# Fitting a nanobody to the helical face of a GGDEF domain-containing protein

A surface that mixes hydrocarbon with polar groups poses a double problem: a partner must cover the nonpolar patches while replacing the hydrogen bonds that buried polar groups once made with water. The target here, a GGDEF domain-containing protein from a Gammaproteobacteria bacterium, presents such a mixture across several helices and a loop. Every structure and outcome described below is a computational prediction, and none has been measured.

Target sequence, possibly a single domain of the protein: MIRPAVARNRIGPLLDQLIIQLNGEGSATQAAWFRRIRRSLDSAHDDFEVLIPIQALSTTQAVGFCFSEDADVLINRILEKAAELAAEFEFDQSSERLKH

Starting nanobody: QVQLVESGGGLVQAGGSLRLSCAASGYISSINVMGWFRQAPGKEREGVAAMIVSDGVALYADSVKGRFTISRDKGKNTVYLQMDSLKPEDTATYYCAALLLDWRNINAWHWGQGTQVTVSS

Backbone model:
Amino acid sequence: MIRPAVARNRIGPLLDQLIIQLNGEGSATQAAWFRRIRRSLDSAHDDFEVLIPIQALSTTQAVGFCFSEDADVLINRILEKAAELAAEFEFDQSSERLKH
Amino acid sequence: QVQLVESGGGLVQAGGSLRLSCAASGYISSINVMGWFRQAPGKEREGVAAMIVSDGVALYADSVKGRFTISRDKGKNTVYLQMDSLKPEDTATYYCAALLLDWRNINAWHWGQGTQVTVSS
């Protein structure tokens, strides 16, 4: 039940692949953004701290980045996993805090 | 609750510069990401810059990269948007926005009132 480990297992490898892809394309600024998120994911100690990297991932869609088709595939998969984790967290918090 | 107050907008000639400021107050310790968005008349609101406030790592829209710089002061209470080499197409209402660590709504941005930037040719 340590959500940081679950998030690292589900999202970490995909972020590593994306960072490699972006570096290979010469997209250093984009790679730095996702590398910062990767570090945040690795250093999260509890369920609340894991929200930091998950929310930062959602910001990617709000800002007008242009991604290659290959990077976009990885990004969309990462965002899907992040949304699933966020939904699980919201459900758990509603059940634990509001009812108890 | 977080309140965001923008300042620094105005009228400037093309090629000029402006610095926007956004002062955050309230439960500011919960702010994860701060950003700047803009909306021109008849267009959709678009994000132009964002920053993870804990360490200042920033992300920029392609349309402003190299011309705009997002930064913060000590304590993460104020975020700035330095806008250089301004073009008429940068004319818009600029909004400060904050993404709070909130388990109930992970994707809800909180918005300031907006400040007008007009770039004349």

Numbering runs sequentially along each chain and follows no antibody scheme. Target residues are always identified as such, and all others belong to the binder.

Initially, the nanobody's second binding loop, CDR2, lies against target Trp33 and Arg36. CDR3 reaches around target Gln55, CDR1 touches target Ile52, and the framework meets the loop around target Gly64. Each mutant is made from the running best, at first this starting design, and compared with it.

## Trp103Tyr + Asn107Leu

The Trp103Tyr + Asn107Leu mutant is predicted to bind worse and is set aside. In CDR3, Trp103 rests against target Phe89 and Gln93, whereas the smaller tyrosine finds no lasting partner. Leu107 replaces the asparagine's hydrogen bond to target Ser58 with one between backbones, and touches target Ser58 and Ala83. The nanobody also docks differently, so neither substitution can be blamed alone.

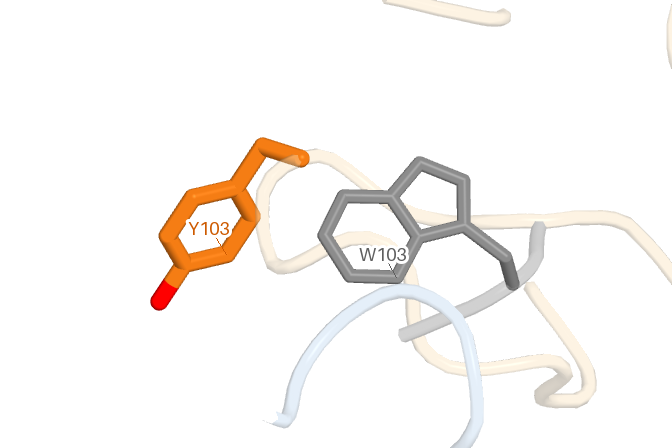
Trp103Tyr, with the old binder overlaid on the new pose; old side chains are gray, new ones orange and target residues blue, though none is near enough to appear here. In every panel, a dashed line is a polar contact in that particular model; the discussion ignores those that don't recur across predictions.

## Ala58Met + Asn105Val

The calculation disfavors Ala58Met + Asn105Val, and the starting design stays. Ala58 in CDR2 only grazes target Trp33, and Asn105 in CDR3 has no consistent partner. The mutant cannot be placed reliably on the target, and those sparse contacts do not explain why.

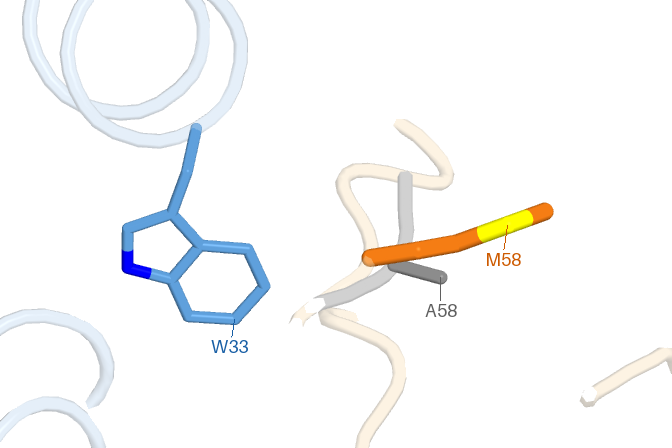
Ala58Met beside target Trp33, overlaid on the earlier design's pose.

## Ile106Lys

Ile106Lys is far less likely to bind, by the model, and is discarded. This CDR3 isoleucine sits among target Ile54, Gln55 and Ala86, with its backbone hydrogen-bonded to the glutamine. No dependable complex emerges with lysine, plausibly because its charge would have to shed water in a largely nonpolar recess.

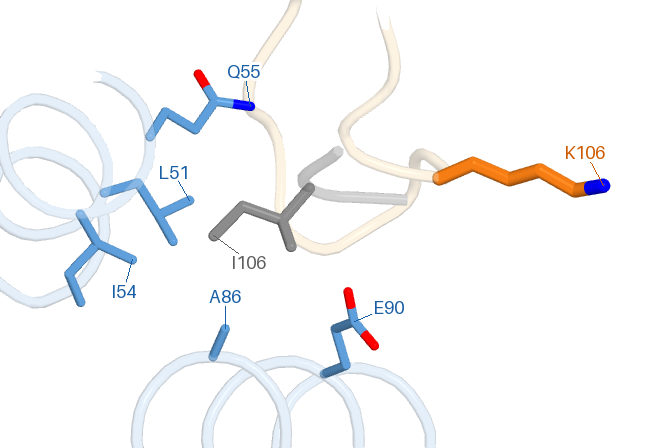
Ile106Lys overlaid on the earlier pose, with target Leu51, Ile54, Gln55, Ala86 and Glu90.

## Ile52Phe + Ile106Leu

The Ile52Phe + Ile106Leu mutant is predicted to bind better and becomes the running best. In CDR2, Phe52 keeps the isoleucine's contacts with target Trp33, Arg36 and Ala56 and also reaches target Ile37. Leu106 adds target Ala82 to its predecessor's neighbors, and its backbone hydrogen bond moves to target Ser58.

Target Gln55 now bonds to the backbones of binder residues 101 and 105 but releases binder Asn32. Val57 loses touch with target Trp33, and Ala61 with target Gly64. Fuller nonpolar packing probably accounts for the gain, though the credit cannot be divided between the substitutions.

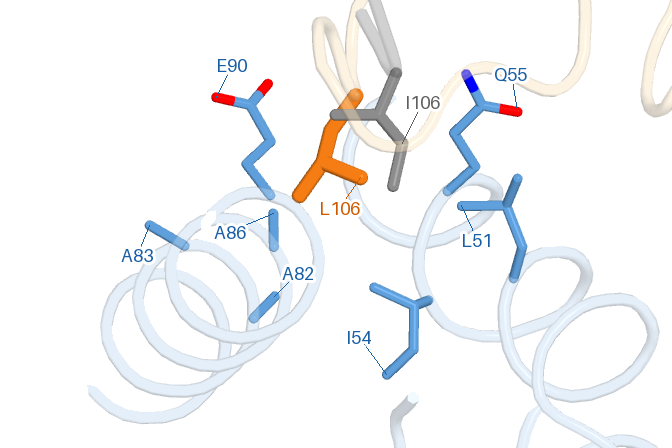
Ile106Leu among target Leu51, Ile54, Gln55, Ala82, Ala83, Ala86 and Glu90.

## Ala58Trp + Asp102Asn

With Ala58Trp + Asp102Asn, the nanobody is expected to be a weaker binder, so neither is kept. Trp58 leans on target Thr29, where alanine only brushed target Trp33. Residue 102 in CDR3 stays at the fringe of target Leu51 and Gln55, whether charged or neutral. These contacts offer no clear cause.

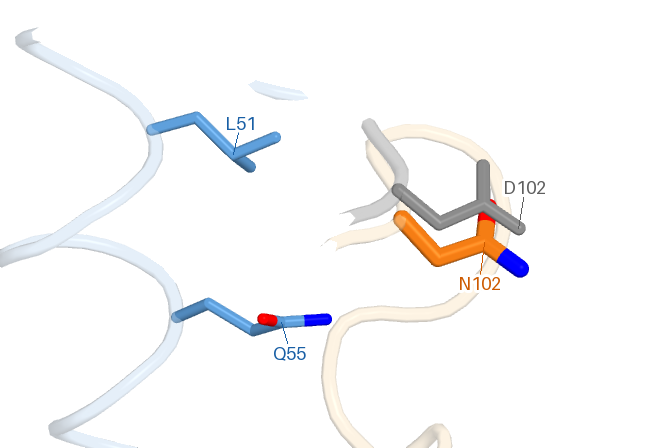
Asp102Asn near target Leu51 and Gln55.

## Asp55Arg + Ala108Tyr

Asp55Arg + Ala108Tyr is strongly disfavored by the calculation and is dropped. Asp55 in CDR2 forms a salt bridge with target Arg36, a pairing that arginine would turn into repulsion. The mutant docks differently, with Arg55 skimming target Glu90, and residue 108 in CDR3 trading a faint contact with target Gln55 for one with target Ile52. Charge reversal is a likely contributor, but is not tested alone.

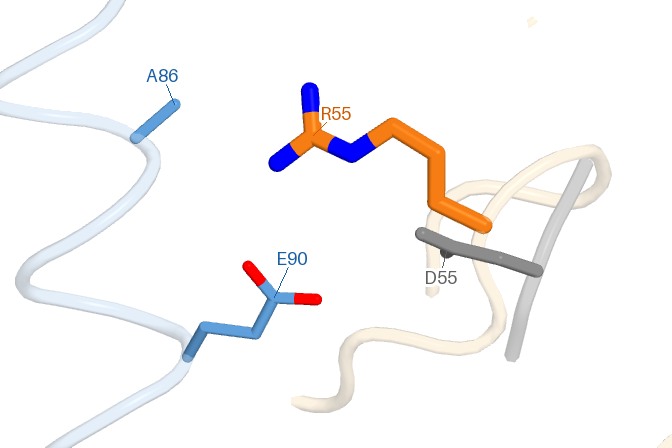
Asp55Arg with target Ala86 and Glu90, the old binder overlaid on the new pose.

## Leu101Phe

Leu101Phe is more likely to bind, by the model, and joins the running best. The leucine in CDR3 touches target Leu51 and Ile52, and phenylalanine extends that coverage to target Phe48. Residue 101 gives up its backbone hydrogen bond to target Gln55, but the backbone of binder Asp102 now makes one. The broader ring seems to suit this hydrophobic, partly aromatic patch.

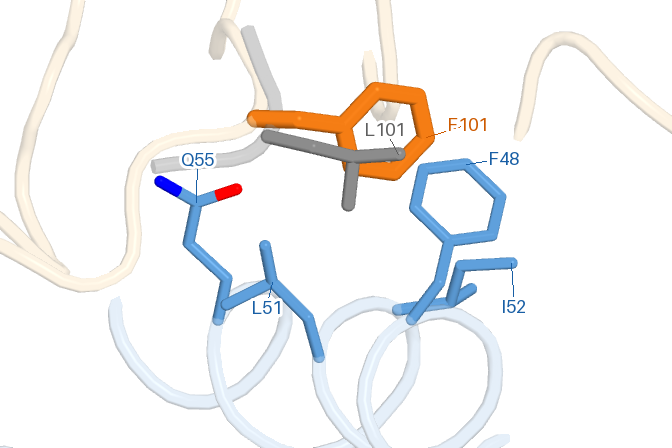
Leu101Phe with target Phe48, Leu51, Ile52 and Gln55.

## Val33Ile + Ser54Asp

Predicted binding is about the same for Val33Ile + Ser54Asp, which is not adopted. Ile33 in CDR1 adds target Ala56 to the valine's contact with target Trp33. In CDR2, Asp54 turns the serine's hydrogen bond to target Arg36 into a salt bridge. Elsewhere, Ala50 and Trp103 gain packing, but Asn32 leaves target Ile52 and Trp103 loses its bond to the backbone of target Asp47. Gains and losses may cancel.

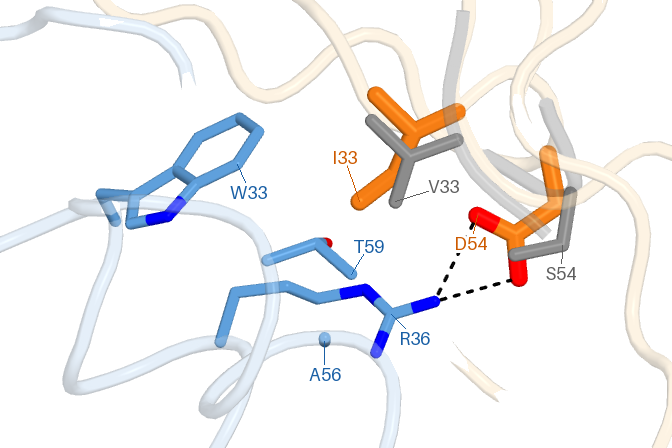
Val33Ile + Ser54Asp with target Trp33, Arg36, Ala56 and Thr59.

## Ser54Tyr

Ser54Tyr is expected to be a much weaker binder and is rejected. The serine's hydrogen bond to target Arg36 gives way to a glancing contact, suggesting that the long, rigid tyrosine cannot put its hydroxyl in the same place. Changes elsewhere largely repeat those of the neutral Val33Ile + Ser54Asp mutant, which points toward a local cause.

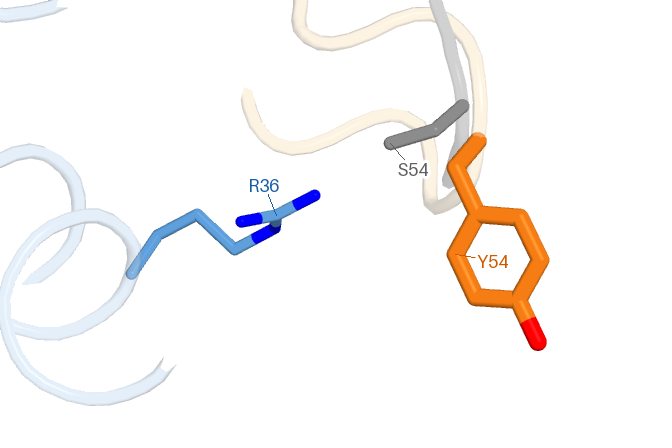
Ser54Tyr beside target Arg36.

## Phe52Glu + Leu106Gln

The Phe52Glu + Leu106Gln mutant is predicted to bind far worse, leaving the running best intact. Phe52 normally nestles by target Trp33 and Ile37, and Leu106 by target Ile54, Ala82 and Ala86. With polar groups at both positions, the model finds no convincing arrangement, presumably because they are costly to bury.

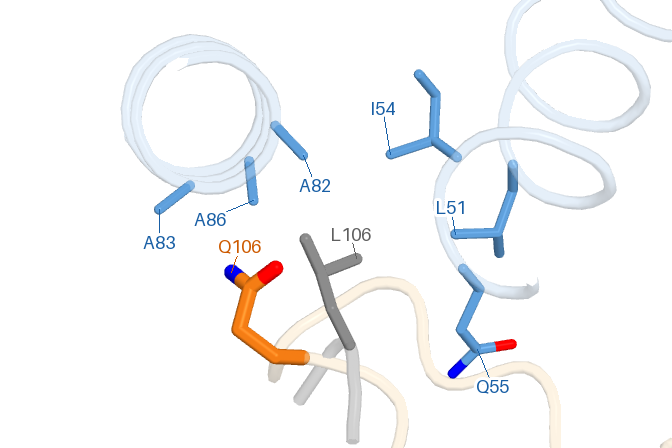
Leu106Gln overlaid on the earlier pose, with target Leu51, Ile54, Gln55, Ala82, Ala83 and Ala86.

## Val57Glu + Asp102Tyr

The calculation heavily disfavors Val57Glu + Asp102Tyr, and it goes no further. In the running best, Val57 in CDR2 lies against target Arg36, and the Asp102 backbone bonds to target Gln55. Another carboxylate near arginine might look attractive, yet the mutant has no trustworthy placement, and either substitution could be responsible.

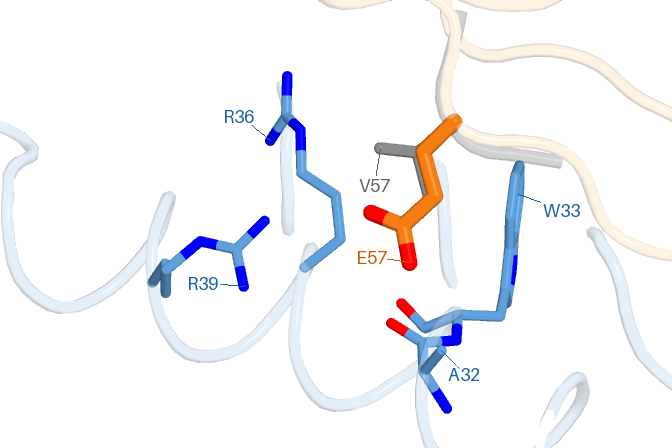
Val57Glu overlaid on the earlier pose, with target Ala32, Trp33, Arg36 and Arg39.

## Phe52Ile + Asn107Tyr

By the model, Phe52Ile + Asn107Tyr is much less likely to bind, and it is not retained. It removes the ring that reaches target Ile37 and puts a bulky one where Asn107 meets target Ser58. The resulting complex is too uncertain to read. Since isoleucine at 52 supports a defined complex in the starting design, tyrosine or the combination may be at fault.

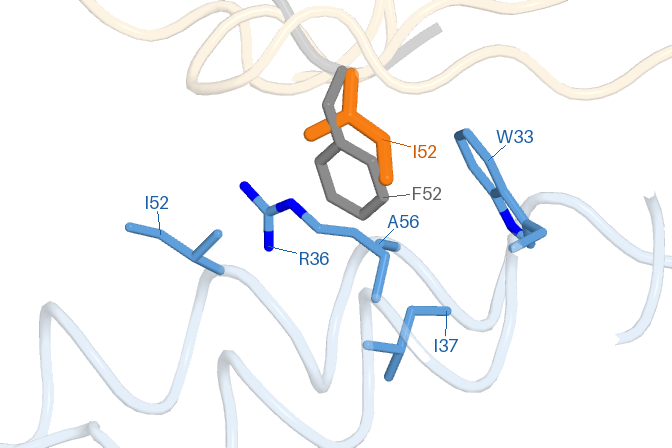
Phe52Ile overlaid on the earlier pose, with target Trp33, Arg36, Ile37, Ile52 and Ala56.

## Asp55Glu

Asp55Glu is predicted to bind worse, so aspartate stays. Glutamate preserves the packing and salt bridge with target Arg36 and adds a bridge to target Arg39. Asn32 and Trp103 lose contacts, but the same losses occur in a neutral mutant, so the contacts leave the result unexplained. Holding a longer, more flexible side chain still may carry a cost.

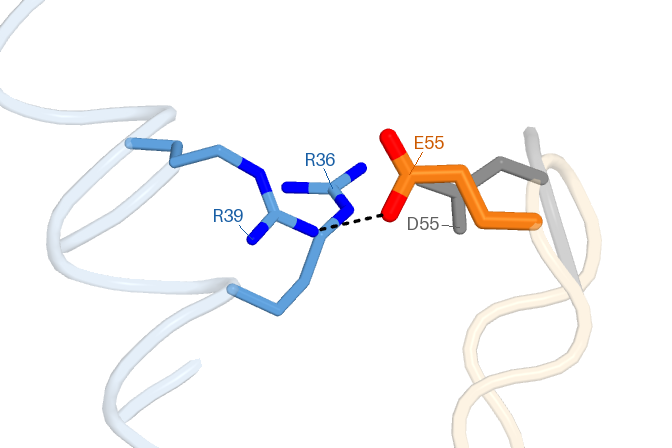
Asp55Glu with target Arg36 and Arg39.

## Ala50Trp

A far weaker binder is expected from Ala50Trp, which is discarded. Ala50 in CDR2 touches target Phe65, while tryptophan also reaches target Trp33, Thr59 and Ala62. Meanwhile Trp103 loses its hold on target Asp47 and Val50, and Asn32 its packing against target Ile52. The indole may act as a wedge, gaining neighbors while disturbing the wider fit.

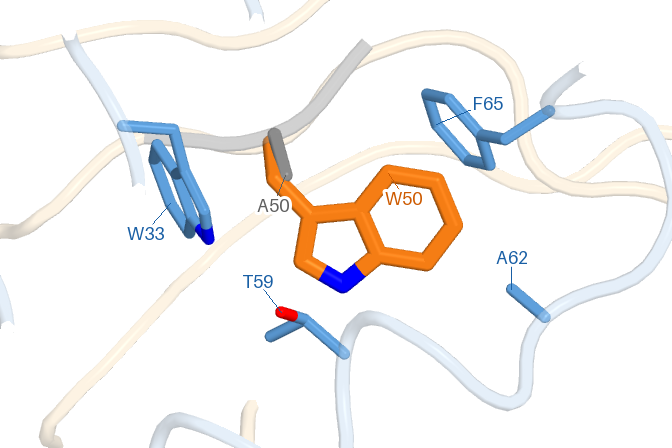
Ala50Trp among target Trp33, Thr59, Ala62 and Phe65.

## Val57His + Asn107His

Val57His + Asn107His is sharply disfavored by the calculation and is left behind. Residue 57 moves from target Arg36 to target Phe91, and residue 107 from target Ser58 to target Trp33 and Ala56. These new partners reflect a different docking, suggesting that at least one imidazole fits the original arrangement poorly.

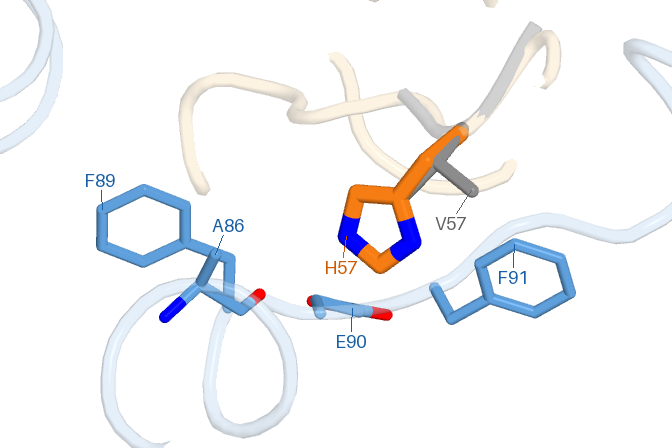
Val57His with target Ala86, Phe89, Glu90 and Phe91, the old binder overlaid on the new pose.

## Phe52Asn + Leu106Arg

The model makes Phe52Asn + Leu106Arg far less likely to bind, and the running best stands. A small amide replaces the ring beside target Trp33 and Ile37, and a charged group replaces the leucine beside target Ile54 and Ala86. No reliable complex results, consistent with a need for nonpolar side chains at one or both sites.

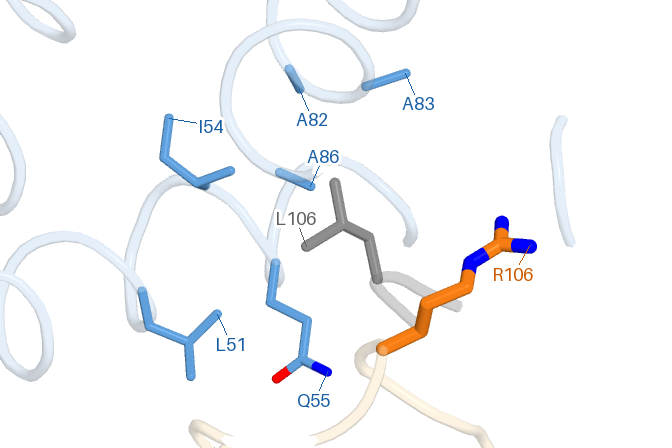
Leu106Arg overlaid on the earlier pose, with target Leu51, Ile54, Gln55, Ala82, Ala83 and Ala86.

## Ala50Gly

Ala50Gly is predicted to bind much worse and is not kept. Without its methyl group, residue 50 loses target Phe65 and finds no replacement. Framework Ala61 gains target Gly64, but Phe37 parts from target Val63, Phe101 from target Leu51, and Trp103 from target Asp47. Glycine may leave a gap or loosen the backbone. Together with Ala50Trp, this suggests a narrow tolerance for size.

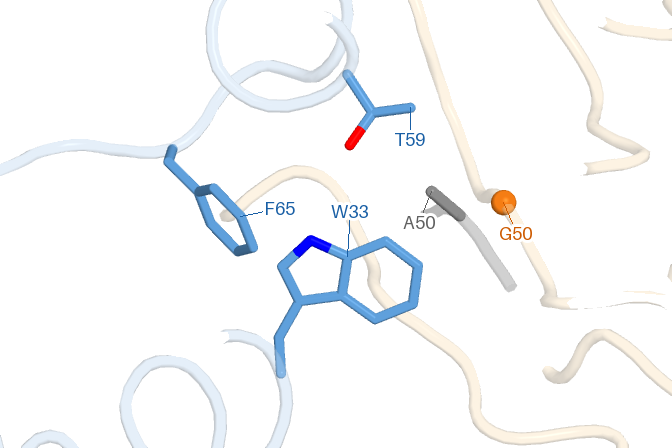
Ala50Gly with target Trp33, Thr59 and Phe65.

## Val57Thr + Asn107Gln

The calculation rates Val57Thr + Asn107Gln about level with the running best, which remains in place. Threonine, branched like valine, keeps target Arg36 and adds target Trp33. Gln107 only skirts target Ser58 and Gln61, where asparagine sat against the serine. Ala50 and Trp103 gain contacts as Asn32 and Asp55 lose some. Preserving shape at 57 and the amide at 107 may explain the tolerance.

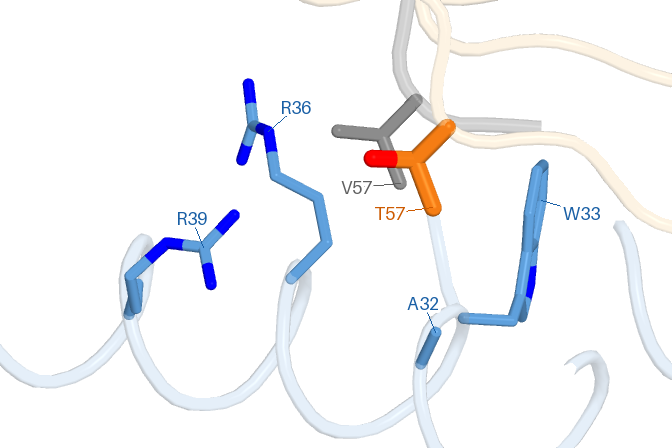
Val57Thr with target Ala32, Trp33, Arg36 and Arg39.

## Asp55Leu

Asp55Leu is expected to be a far weaker binder and is rejected. Leucine resembles aspartate in outline but cannot form the salt bridge with target Arg36. It makes no persistent contact, and the nanobody docks differently, suggesting that the charge pair helps orient the binder.

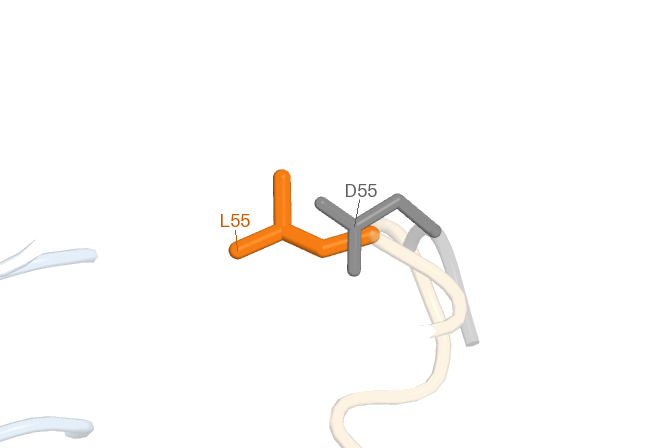
Asp55Leu, the old binder overlaid on the new pose, with no target residue near enough to draw.

## The resulting design: Ile52Phe + Leu101Phe + Ile106Leu

The best design overall carries Ile52Phe + Leu101Phe + Ile106Leu. It is predicted to bind far better than the starting nanobody, and its interface is modelled with confidence.

Final sequence: QVQLVESGGGLVQAGGSLRLSCAASGYISSINVMGWFRQAPGKEREGVAAMFVSDGVALYADSVKGRFTISRDKGKNTVYLQMDSLKPEDTATYYCAALLFDWRNLNAWHWGQGTQVTVSS

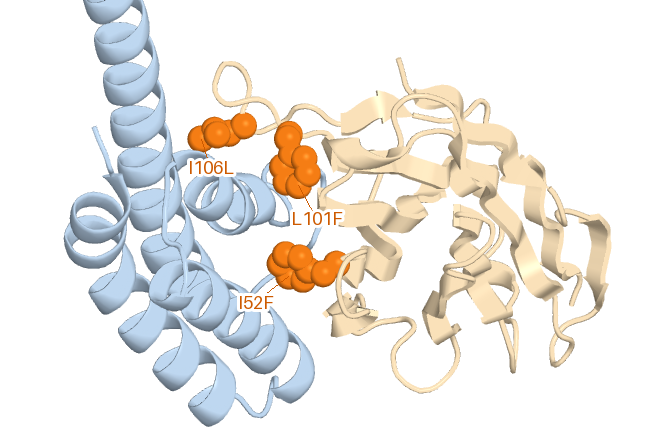
The final complex, with the target pale blue, the binder pale orange and the side chains that differ from the start as orange spheres.

## What this target wants from a binder

The predictions favor well-fitted hydrophobic side chains at binder positions 52, 101 and 106. Phe101 covers target Phe48, Leu51 and Ile52, and improves predicted binding on its own. Phe52, beside target Trp33 and Ile37, and Leu106, between target Ile54 and Ala86, are favored as a pair. Trp103 extends this nonpolar surface to target Phe89, though it is never varied alone.

The favored polar contacts center on target Arg36, met by a short carboxylate at binder position 55 and a small polar side chain at 54, and on target Gln55, met by the CDR3 backbone. Position 50 does best with alanine, while conservative substitutions at 57 and 107 are tolerated together.

The calculations argue against lysine at 106, polar replacements at 52 and 106 together, removing or lengthening the acid at 55, tyrosine at 54, and either tryptophan or glycine at 50. Extra packing or an added salt bridge does not by itself bring better predicted binding: the side chain apparently must also fit without unsettling the rest of the interface.